Fitting a nanobody to MraZ

A glutamate projects from a helix of the bacterial transcriptional regulator MraZ, a negative charge among largely nonpolar neighbors. Our starting nanobody sits over this glutamate and reaches across to a nearby lysine-bearing loop. Every structure and binding outcome here is computed, not measured.

The target: MKFSGEYNVSIDLKGRVSIPASFRDELGQIYKSEGLVVTRYKKGLVAYPPSRWKEICANVLAMSPGPNREANLRNRIAPAKECSFNAQGRIQLPQSLREHAGLDKDVVVIGMFEKIEIWSQKAHALIAAESELMLDEDAQGQADLGF

The starting nanobody: QVQLQESGGGLVQPGGSLRLSCAASGFTFSDASMYWVRQAPEKGLEWVSTISYILESPYYKDSVKGRFTVSRDNAKNTLYLQMNSLKPEDAAQYYCAKVGLEDVGGSLLSRLEKYRGQGTQVTVSS

In silico complex, binder last:
């Protein structure tokens, strides 16, 4: 089972965010993990199981030296933080990641199958609206998928 | 007060090019997603292009991909649409727009009607 679901949660003043129980169960059962690795992703955050993160780091380090490899190291690898669940199933995000994603009070945690994304509610609402425009332009593609 | 002023429209022949500009004020331009929409006489408002702040990417209506390029200059608070290989079906009044601050319902296109400029006319004559 992969990560699936969209959850409205809160971030507190110390940067703690609840990770949905279904995601924590998947992490414990499939990935044998009590935490996530969280990093920058566009104007939000992305999170991976630690074992998947190791594979991602290996892939980046295997890139040919150059601007693309440096961009990934600087913007994905270096700002990443391994965050363990506390007793209440919350992770604590470092201030730098909270500032990057503009997280304040209302947060959306969403499963995108292979990864978890974390957005402010406002940013997520705009992403969803922008994405709907693309779907509206491709009625045949939606029908082909069964929608 | 959000203010958007489009310019750069005109008459071109099929295959021609135009560059539209949109001067913006009254909000933090660099933190906003910006949109181009258009309206032909017998049609409703049609989405053309987005330059998304959140996803850090441009998006295009399928019929204009490869021909139109959206860009922004945050130092000048200006949005641009470079239109190449223009076709008669591209003739329309073009507007730049942004979403309002409300998070409530309706399609994005209907919300964009609230914060658009006066428009600039693009005419493609054969």
């Amino acid at each position: 089972m992969k990560f699936s679901g969209e959850y409205n949660v809160s971030i507190d003043l110390k940067g703690r965010v609840s990770i949905p129980a279904s995601f924590r169960d998947e992490l414990g059962q499939i990935y044998k993990s009590e935490g996530l690795v969280v990093t920058r992703y566009k104007k939000g955050l992305v999170a991976y199981p630690p074992s998947r993160w190791k594979e991602i780091c290996a892939n980046v380090l295997a890139m040919s030296p150059g601007p693309n490899r440096e961009a990934n190291l600087r913007n994905r690898i270096a700002p990443a933080k391994e965050c363990s669940f506390n007793a209440q199933g919350r992770i604590q995000l470092p201030q730098s990641l909270r500032e990057h994603a503009g997280l304040d009070k209302d947060v959306v945690v969403i499963g995108m199958f292979e990864k978890i994304e974390i957005w402010s509610q406002k940013a997520h609402a705009l992403i969803a609206a922008e994405s709907e425009l693309m779907l509206d332009e491709d009625a045949q593609g939606q029908a082909d998928l069964g929608f | 007060q959000v203010q958007l002023q489009e310019s750069g429209g005109g008459l071109v022949q099929p295959g021609g090019s135009l560059r539209l500009s949109c001067a913006a004020s009254g909000f933090t331009f660099s933190d906003a997603s910006m949109y181009w929409v258009r309206q032909a006489p017998e049609k409703g408002l049609e989405w053309v292009s987005t330059i998304s702040y959140i996803l850090e990417s441009p998006y295009y209506k399928d019929s204009v991909k490869g021909r139109f390029t959206v860009s922004r200059d945050n130092a000048k608070n200006t949005l641009y649409l470079q239109m190449n290989s223009l076709k008669p079906e591209d003739a329309a009044q073009y507007y730049c727009a942004k979403v309002g601050l409300e998070d409530v319902g309706g399609s994005l296109l209907s919300r964009l009607e609230k914060y658009r400029g006066q428009g600039t006319q693009v005419t493609v004559s054969s």

Numbering runs sequentially along each chain, not by an antibody scheme, which makes the target's glutamate E130. Each variant carries replacements in the binder and is compared with the template, the best design so far.

We begin with S33E/Y35E in CDR1, where both original residues hydrogen-bond to the target's E130. What's the computed verdict on binding?

Prediction: Unfavorable, with much weaker binding. The variant finds no reliable position on the target. Two hydroxyl donors have become carboxylates, which probably repel E130.

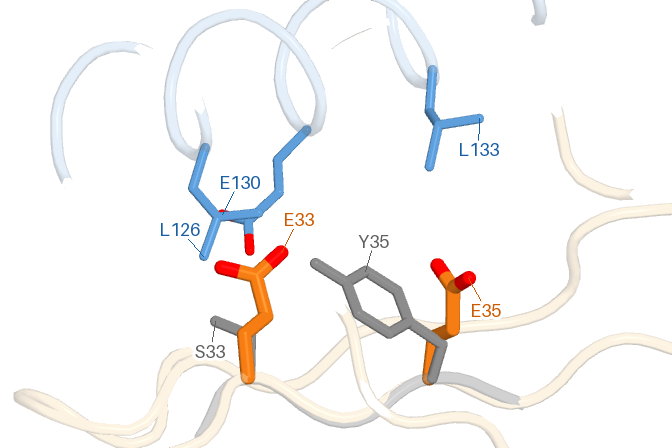
S33E/Y35E laid onto the template's pose, with old side chains gray, new ones orange, and target residues L126, E130 and L133 blue. Each close-up shows one of several predicted models, with close polar atoms joined by dashes; the text goes by what most predictions agree on, which may be fewer bonds.

The binder's Y35 both hydrogen-bonds to and rests against the target's E130, while V99 in CDR3 touches the target's L126. Does Y35R/V99L weaken or strengthen modelled binding?

Prediction: Weakens it greatly, and no convincing complex emerges. Arginine looks like a natural partner for glutamate, but it may fit poorly where a flat ring lay. The larger leucine could also be responsible.

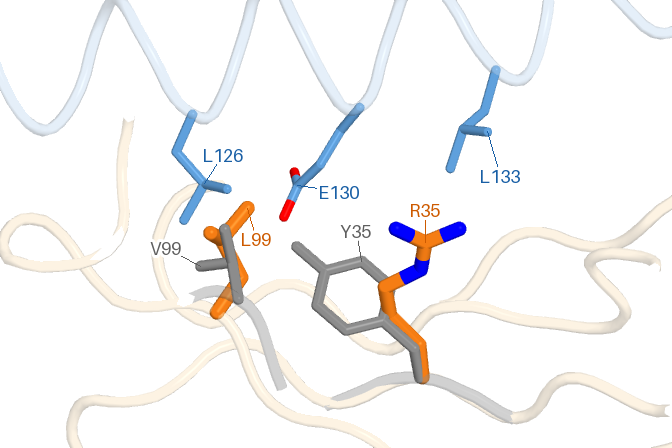
Y35R/V99L superimposed on the template's pose, near target residues L126, E130 and L133.

In CDR2, S52 also hydrogen-bonds to the target's E130, whereas D103 in CDR3 has no consistent partner. What does S52Y/D103W do to the predicted strength of the complex?

Prediction: Weakens it severely. The nanobody's placement becomes uncertain. Tyrosine plausibly cannot reproduce serine's close approach to E130, though we cannot separate its effect from the tryptophan's.

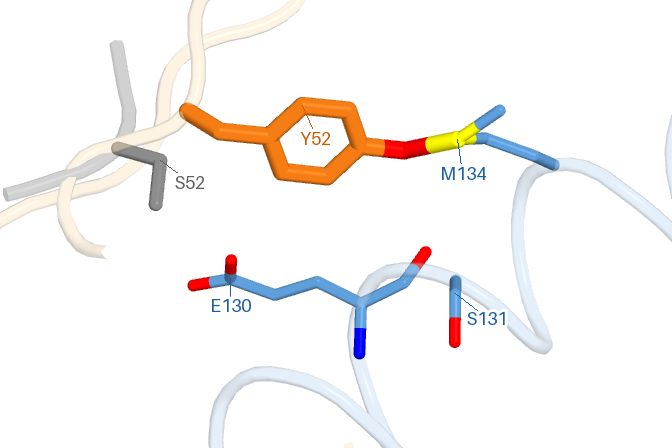
S52Y beside target residues E130, S131 and M134.

Consider S52H/I54V. Near the serine that bonds to E130, the binder's I54 makes a backbone-to-backbone hydrogen bond with the target's K43 and nestles against K43, W119, A123 and I127. Does this pair raise, lower or preserve predicted binding?

Prediction: Lowers it sharply, leaving no dependable structure to inspect. Histidine can donate a hydrogen bond, but its ring may be too large for serine's place. Valine's share is unresolved here.

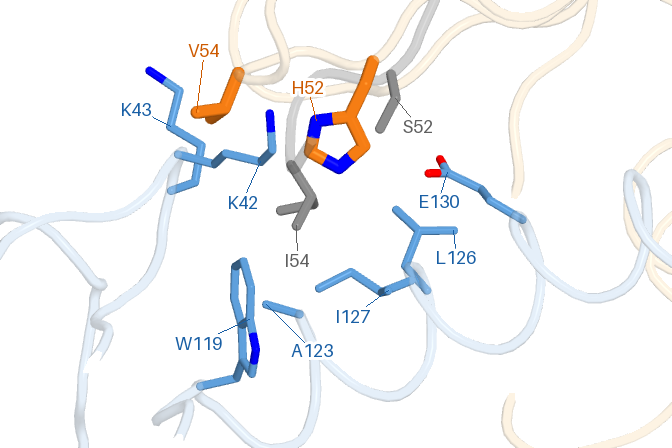
S52H/I54V laid onto the template's pose, with target residues including K43, W119, I127 and E130.

The binder's Y53 lies against the target's K43. What is the expected affinity change for Y53R?

Prediction: A large decrease. This replacement alone leaves the nanobody without a settled binding position. An aromatic ring can lie comfortably along a lysine, whereas arginine brings a positive charge that the lysine probably repels.

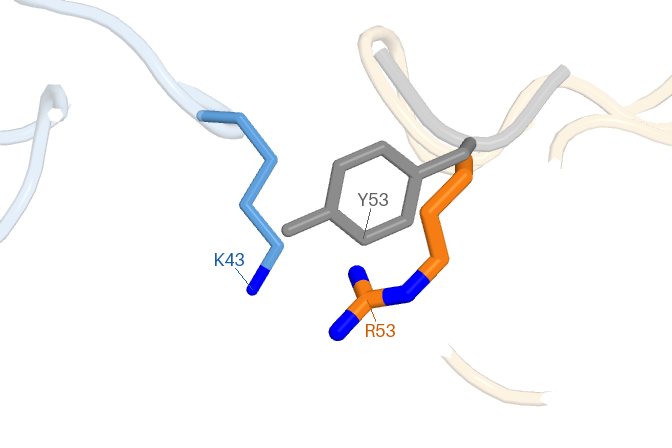
Y53R next to the target's K43.

Next to I54 and its backbone bond to K43, the binder's L55 makes a backbone hydrogen bond to the target's K42 and touches K42 and I127. True or false: I54V/L55E would boost predicted affinity.

Prediction: False; affinity goes down. E55 forms a salt bridge with K42, but both backbone bonds disappear, as do position 55's contact with I127 and the hold of the binder's Y35 on E130. The new charge pair apparently cannot repay those losses.

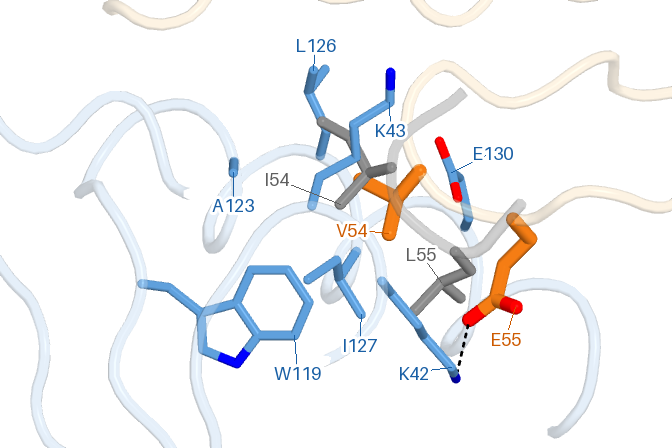
I54V/L55E among target residues including K42, K43, W119 and I127.

Return to the binder's Y53, resting on K43, and add L109 in CDR3, which has no regular target contact. What's the computed verdict on Y53F/L109M?

Prediction: Favorable, with stronger binding, and this becomes the template. F53 keeps the K43 contact, so the hydroxyl seems dispensable, and M109 grazes the target's L133. The binder's D62 now meets the target's E137, while Y35 loses its packing against E130. Either replacement could account for the gain.

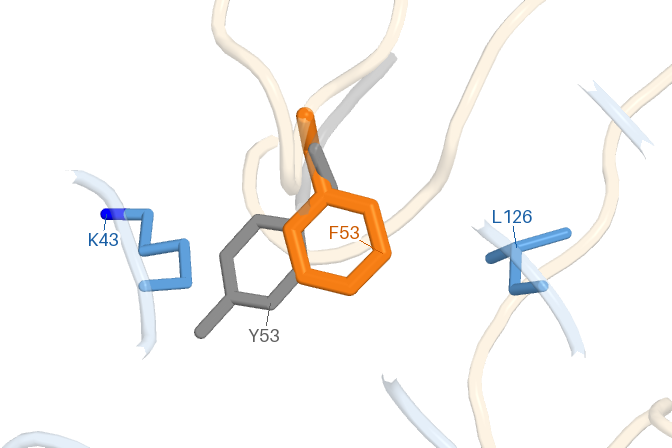
Y53F with target residues K43 and L126.

In this template, I54 bonds to the backbone of the target's K43 and sits among W119, A123, L126 and I127. Does I54V alone weaken or strengthen modelled binding?

Prediction: Neither; it holds about steady, and the template keeps isoleucine. Valine preserves the same contacts with a slightly smaller branched side chain. This suggests that S52H and L55E drove the earlier losses, although the template was different then.

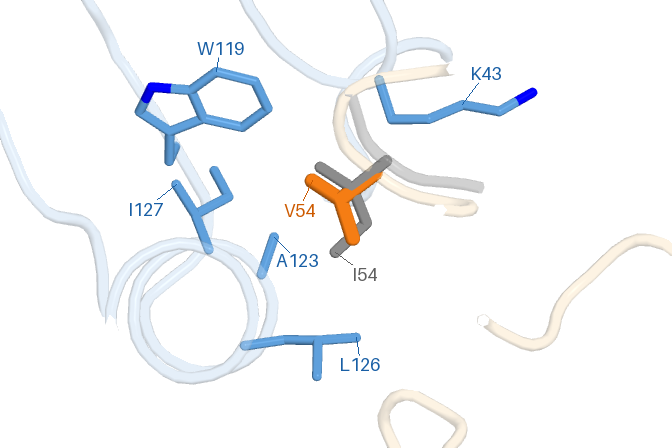
I54V amid target residues K43, W119, A123, L126 and I127.

Now pair that replacement, in the same nonpolar patch, with one at R111, a CDR3 residue that only brushes the target's A129. What does I54V/R111L do to the predicted strength of the complex?

Prediction: Strengthens it, and both replacements are carried forward. V54 retains isoleucine's contacts, L111 has no steady partner, and the binder's Y35 and L108 gain packing against E130. Since I54V alone changes little, R111L probably supplies the benefit, perhaps by altering how CDR3 settles.

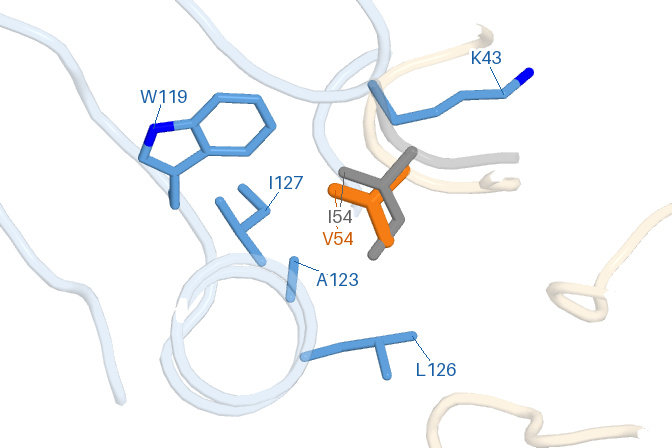
I54V with the target's K43, W119, A123, L126 and I127.

Consider S33D/L108D. The binder's S33 hydrogen-bonds to E130, and L108 covers the target's A129, E130 and L133. Does the pair raise, lower or preserve predicted binding?

Prediction: Lowers it drastically, with no trustworthy arrangement of the two proteins. As with S33E/Y35E, acids crowd an acid, and here a nonpolar contact residue is sacrificed too. Either effect could explain the result.

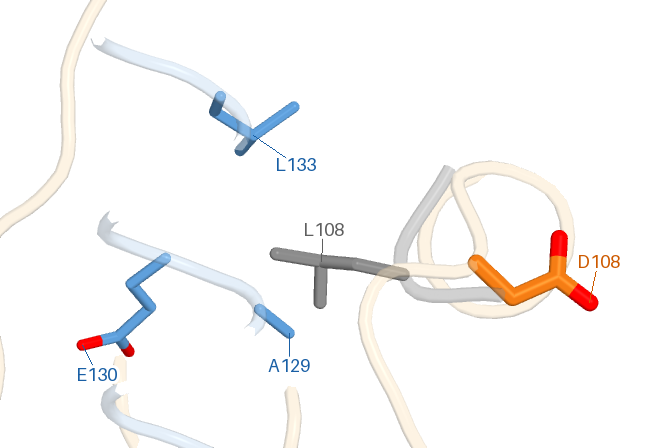
L108D overlaid on the template's pose, facing target residues A129, E130 and L133.

The binder's Y59 leans on the target's M134, a helical turn from where S52 meets E130. What is the expected affinity change for S52Y/Y59I?

Prediction: A large decrease, and no clear binding geometry. Tyrosine at 52 has now fared badly with two different companions, which points toward a poor fit there. We cannot tell whether Y59I alone would be tolerated.

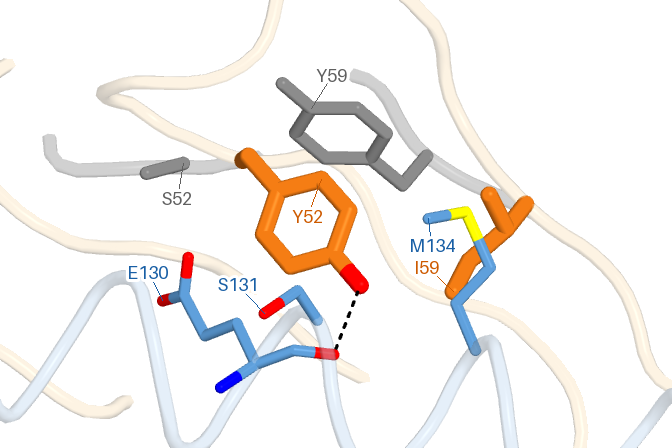
S52Y/Y59I near target residues E130, S131 and M134.

In CDR3, L101 fits against the target's K122, A123 and L126. True or false: L101K would boost predicted affinity.

Prediction: False; affinity falls steeply. K101 only skims those residues, and the binder's V99 loses its contact with L126. Leucine probably suits this surface because it is largely hydrocarbon, while lysine brings a charge that is costly to bury and unwelcome beside K122.

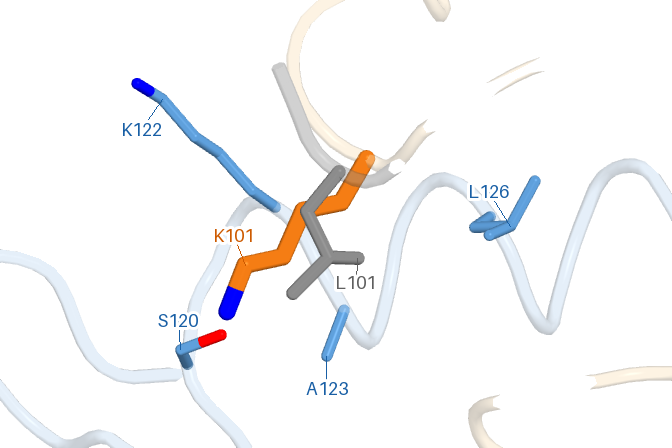
L101K with target residues S120, K122, A123 and L126.

P58 lies in CDR2 and makes no lasting contact with the target. What's the computed verdict on P58T?

Prediction: Favorable, with stronger binding, so T58 joins the template. Threonine makes no lasting contact either, and the contacts therefore do not explain the gain. Releasing proline's backbone constraint might help neighboring residues settle, but that is conjecture.

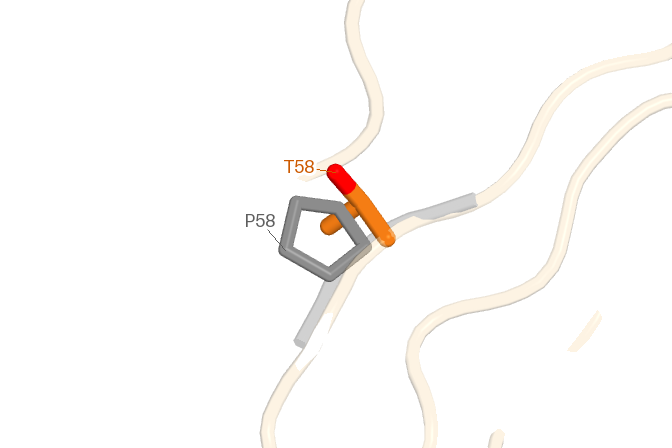
P58T, with no target residue near enough to be drawn.

Suppose we remove the side chain of the binder's S52, a hydrogen-bond partner of E130. Does S52G weaken or strengthen modelled binding?

Prediction: Weakens it greatly. Glycine hardly reaches E130, the binder's Y35 also lets go of that glutamate, and V54 loses the target's L126. New packing by the binder's S33, W47 and F53 does not compensate. Small size is evidently not enough, and the position seems to need a hydroxyl on a short side chain.

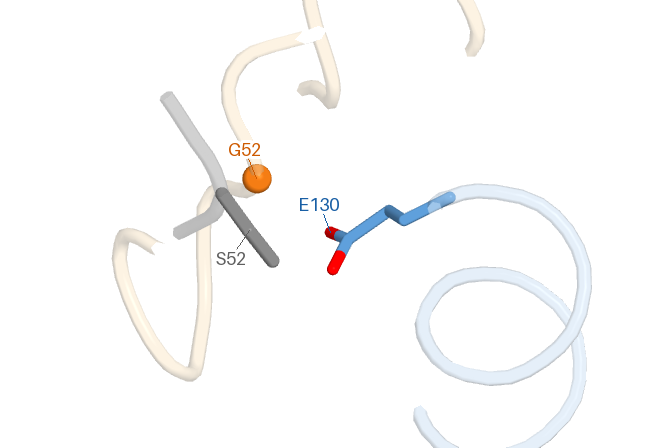
S52G opposite the target's E130.

The template still has S52 bonded to E130 and L101 against the target's K122, A123 and L126. What does S52R/L101R do to the predicted strength of the complex?

Prediction: Weakens it severely, and no credible docking remains. Both replacements are suspect. Arginine is probably too long for position 52 despite its complementary charge, and at 101 it repeats the charge that lysine introduced.

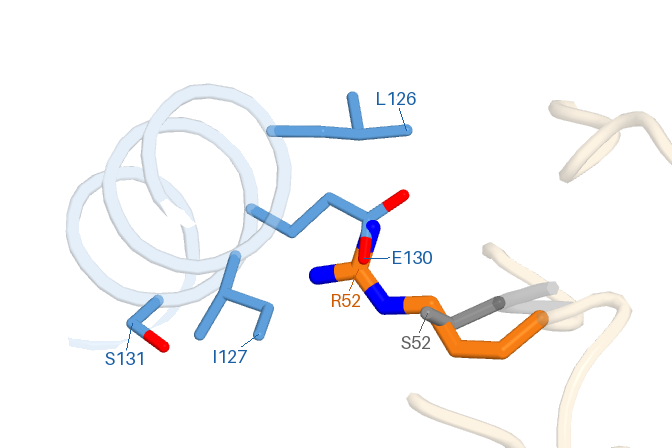
S52R placed on the template's pose, with target residues L126, I127, E130 and S131.

Consider L55P. This binder leucine touches the target's K42 and I127, and its backbone hydrogen-bonds to K42. Does proline raise, lower or preserve predicted binding?

Prediction: Lowers it by a wide margin. P55 touches K42 and K43, but the backbone bond and the I127 contact are gone. Neighboring V54 loses its own bond to K43 and its contacts with A123 and L126. The binder's S30 and D31 pick up a backbone hydrogen bond and a salt bridge to K43, respectively, without rescuing the variant. Proline, rigid and lacking an amide hydrogen, probably distorts this stretch of CDR2.

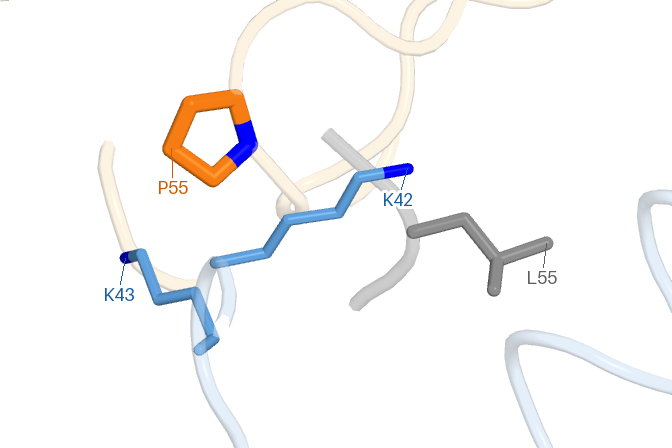
L55P with target residues K42 and K43, the template laid onto the variant's pose.

Take the two binder leucines together, L55 against the target's K42 and I127, and L101 against K122, A123 and L126. What is the expected affinity change for L55D/L101Q?

Prediction: A large decrease. D55 gains a salt bridge to K42 but gives up the backbone bond and I127, just as glutamate did. Q101 keeps only a glancing contact with K122, and the binder's V54 trades A123 and L126 for W119. Lost nonpolar packing at either position, or both, is the likely cost.

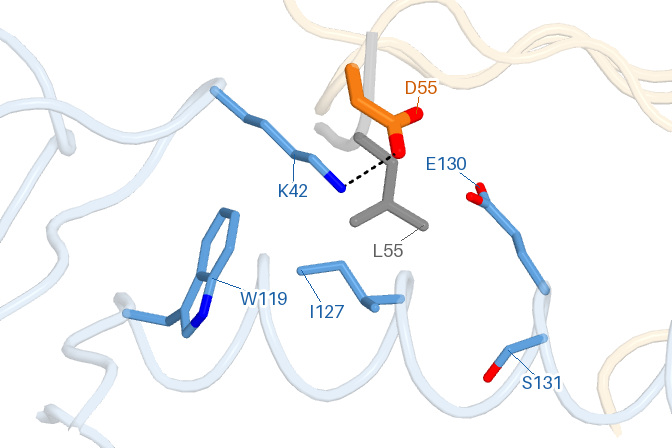
L55D with target residues including K42, W119 and I127.

The best design overall carries Y53F/I54V/P58T/L109M/R111L. It is predicted to bind far more strongly than the starting nanobody, and its interface is modelled with confidence.

Its sequence: QVQLQESGGGLVQPGGSLRLSCAASGFTFSDASMYWVRQAPEKGLEWVSTISFVLESTYYKDSVKGRFTVSRDNAKNTLYLQMNSLKPEDAAQYYCAKVGLEDVGGSLMSLLEKYRGQGTQVTVSS

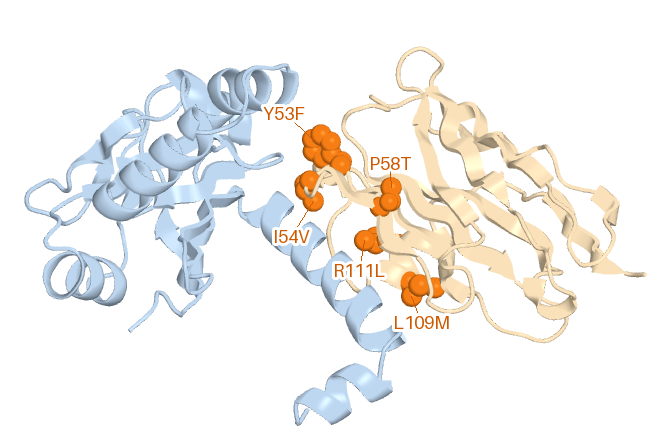
The whole final complex, with MraZ pale blue, the nanobody pale orange, and side chains that differ from the start as orange spheres.

So what does MraZ want from a binder? At its E130, the predictions favor neutral hydroxyl donors, supplied by the binder's S33, Y35 and S52. At its K42 and K43 loop, they favor an aromatic ring at binder position 53, valine or isoleucine at 54, and leucine at 55, with the backbone hydrogen bonds intact. Along its helix, they favor nonpolar side chains, most clearly the binder's L101, accompanied by V99, V104, L108 and M109. The binder's W47 and Y59 add packing, and its E56 and K61 form salt bridges with the target's K43 and E137, though none of these four is tested alone.

The predictions leave room for change at the margins, as at binder positions 58 and 111. They argue against acids near E130, bulk or glycine at 52, positive charge at 53 or 101, and proline at 55. They also favor keeping the packing and backbone bond of L55 over trading them for a salt bridge.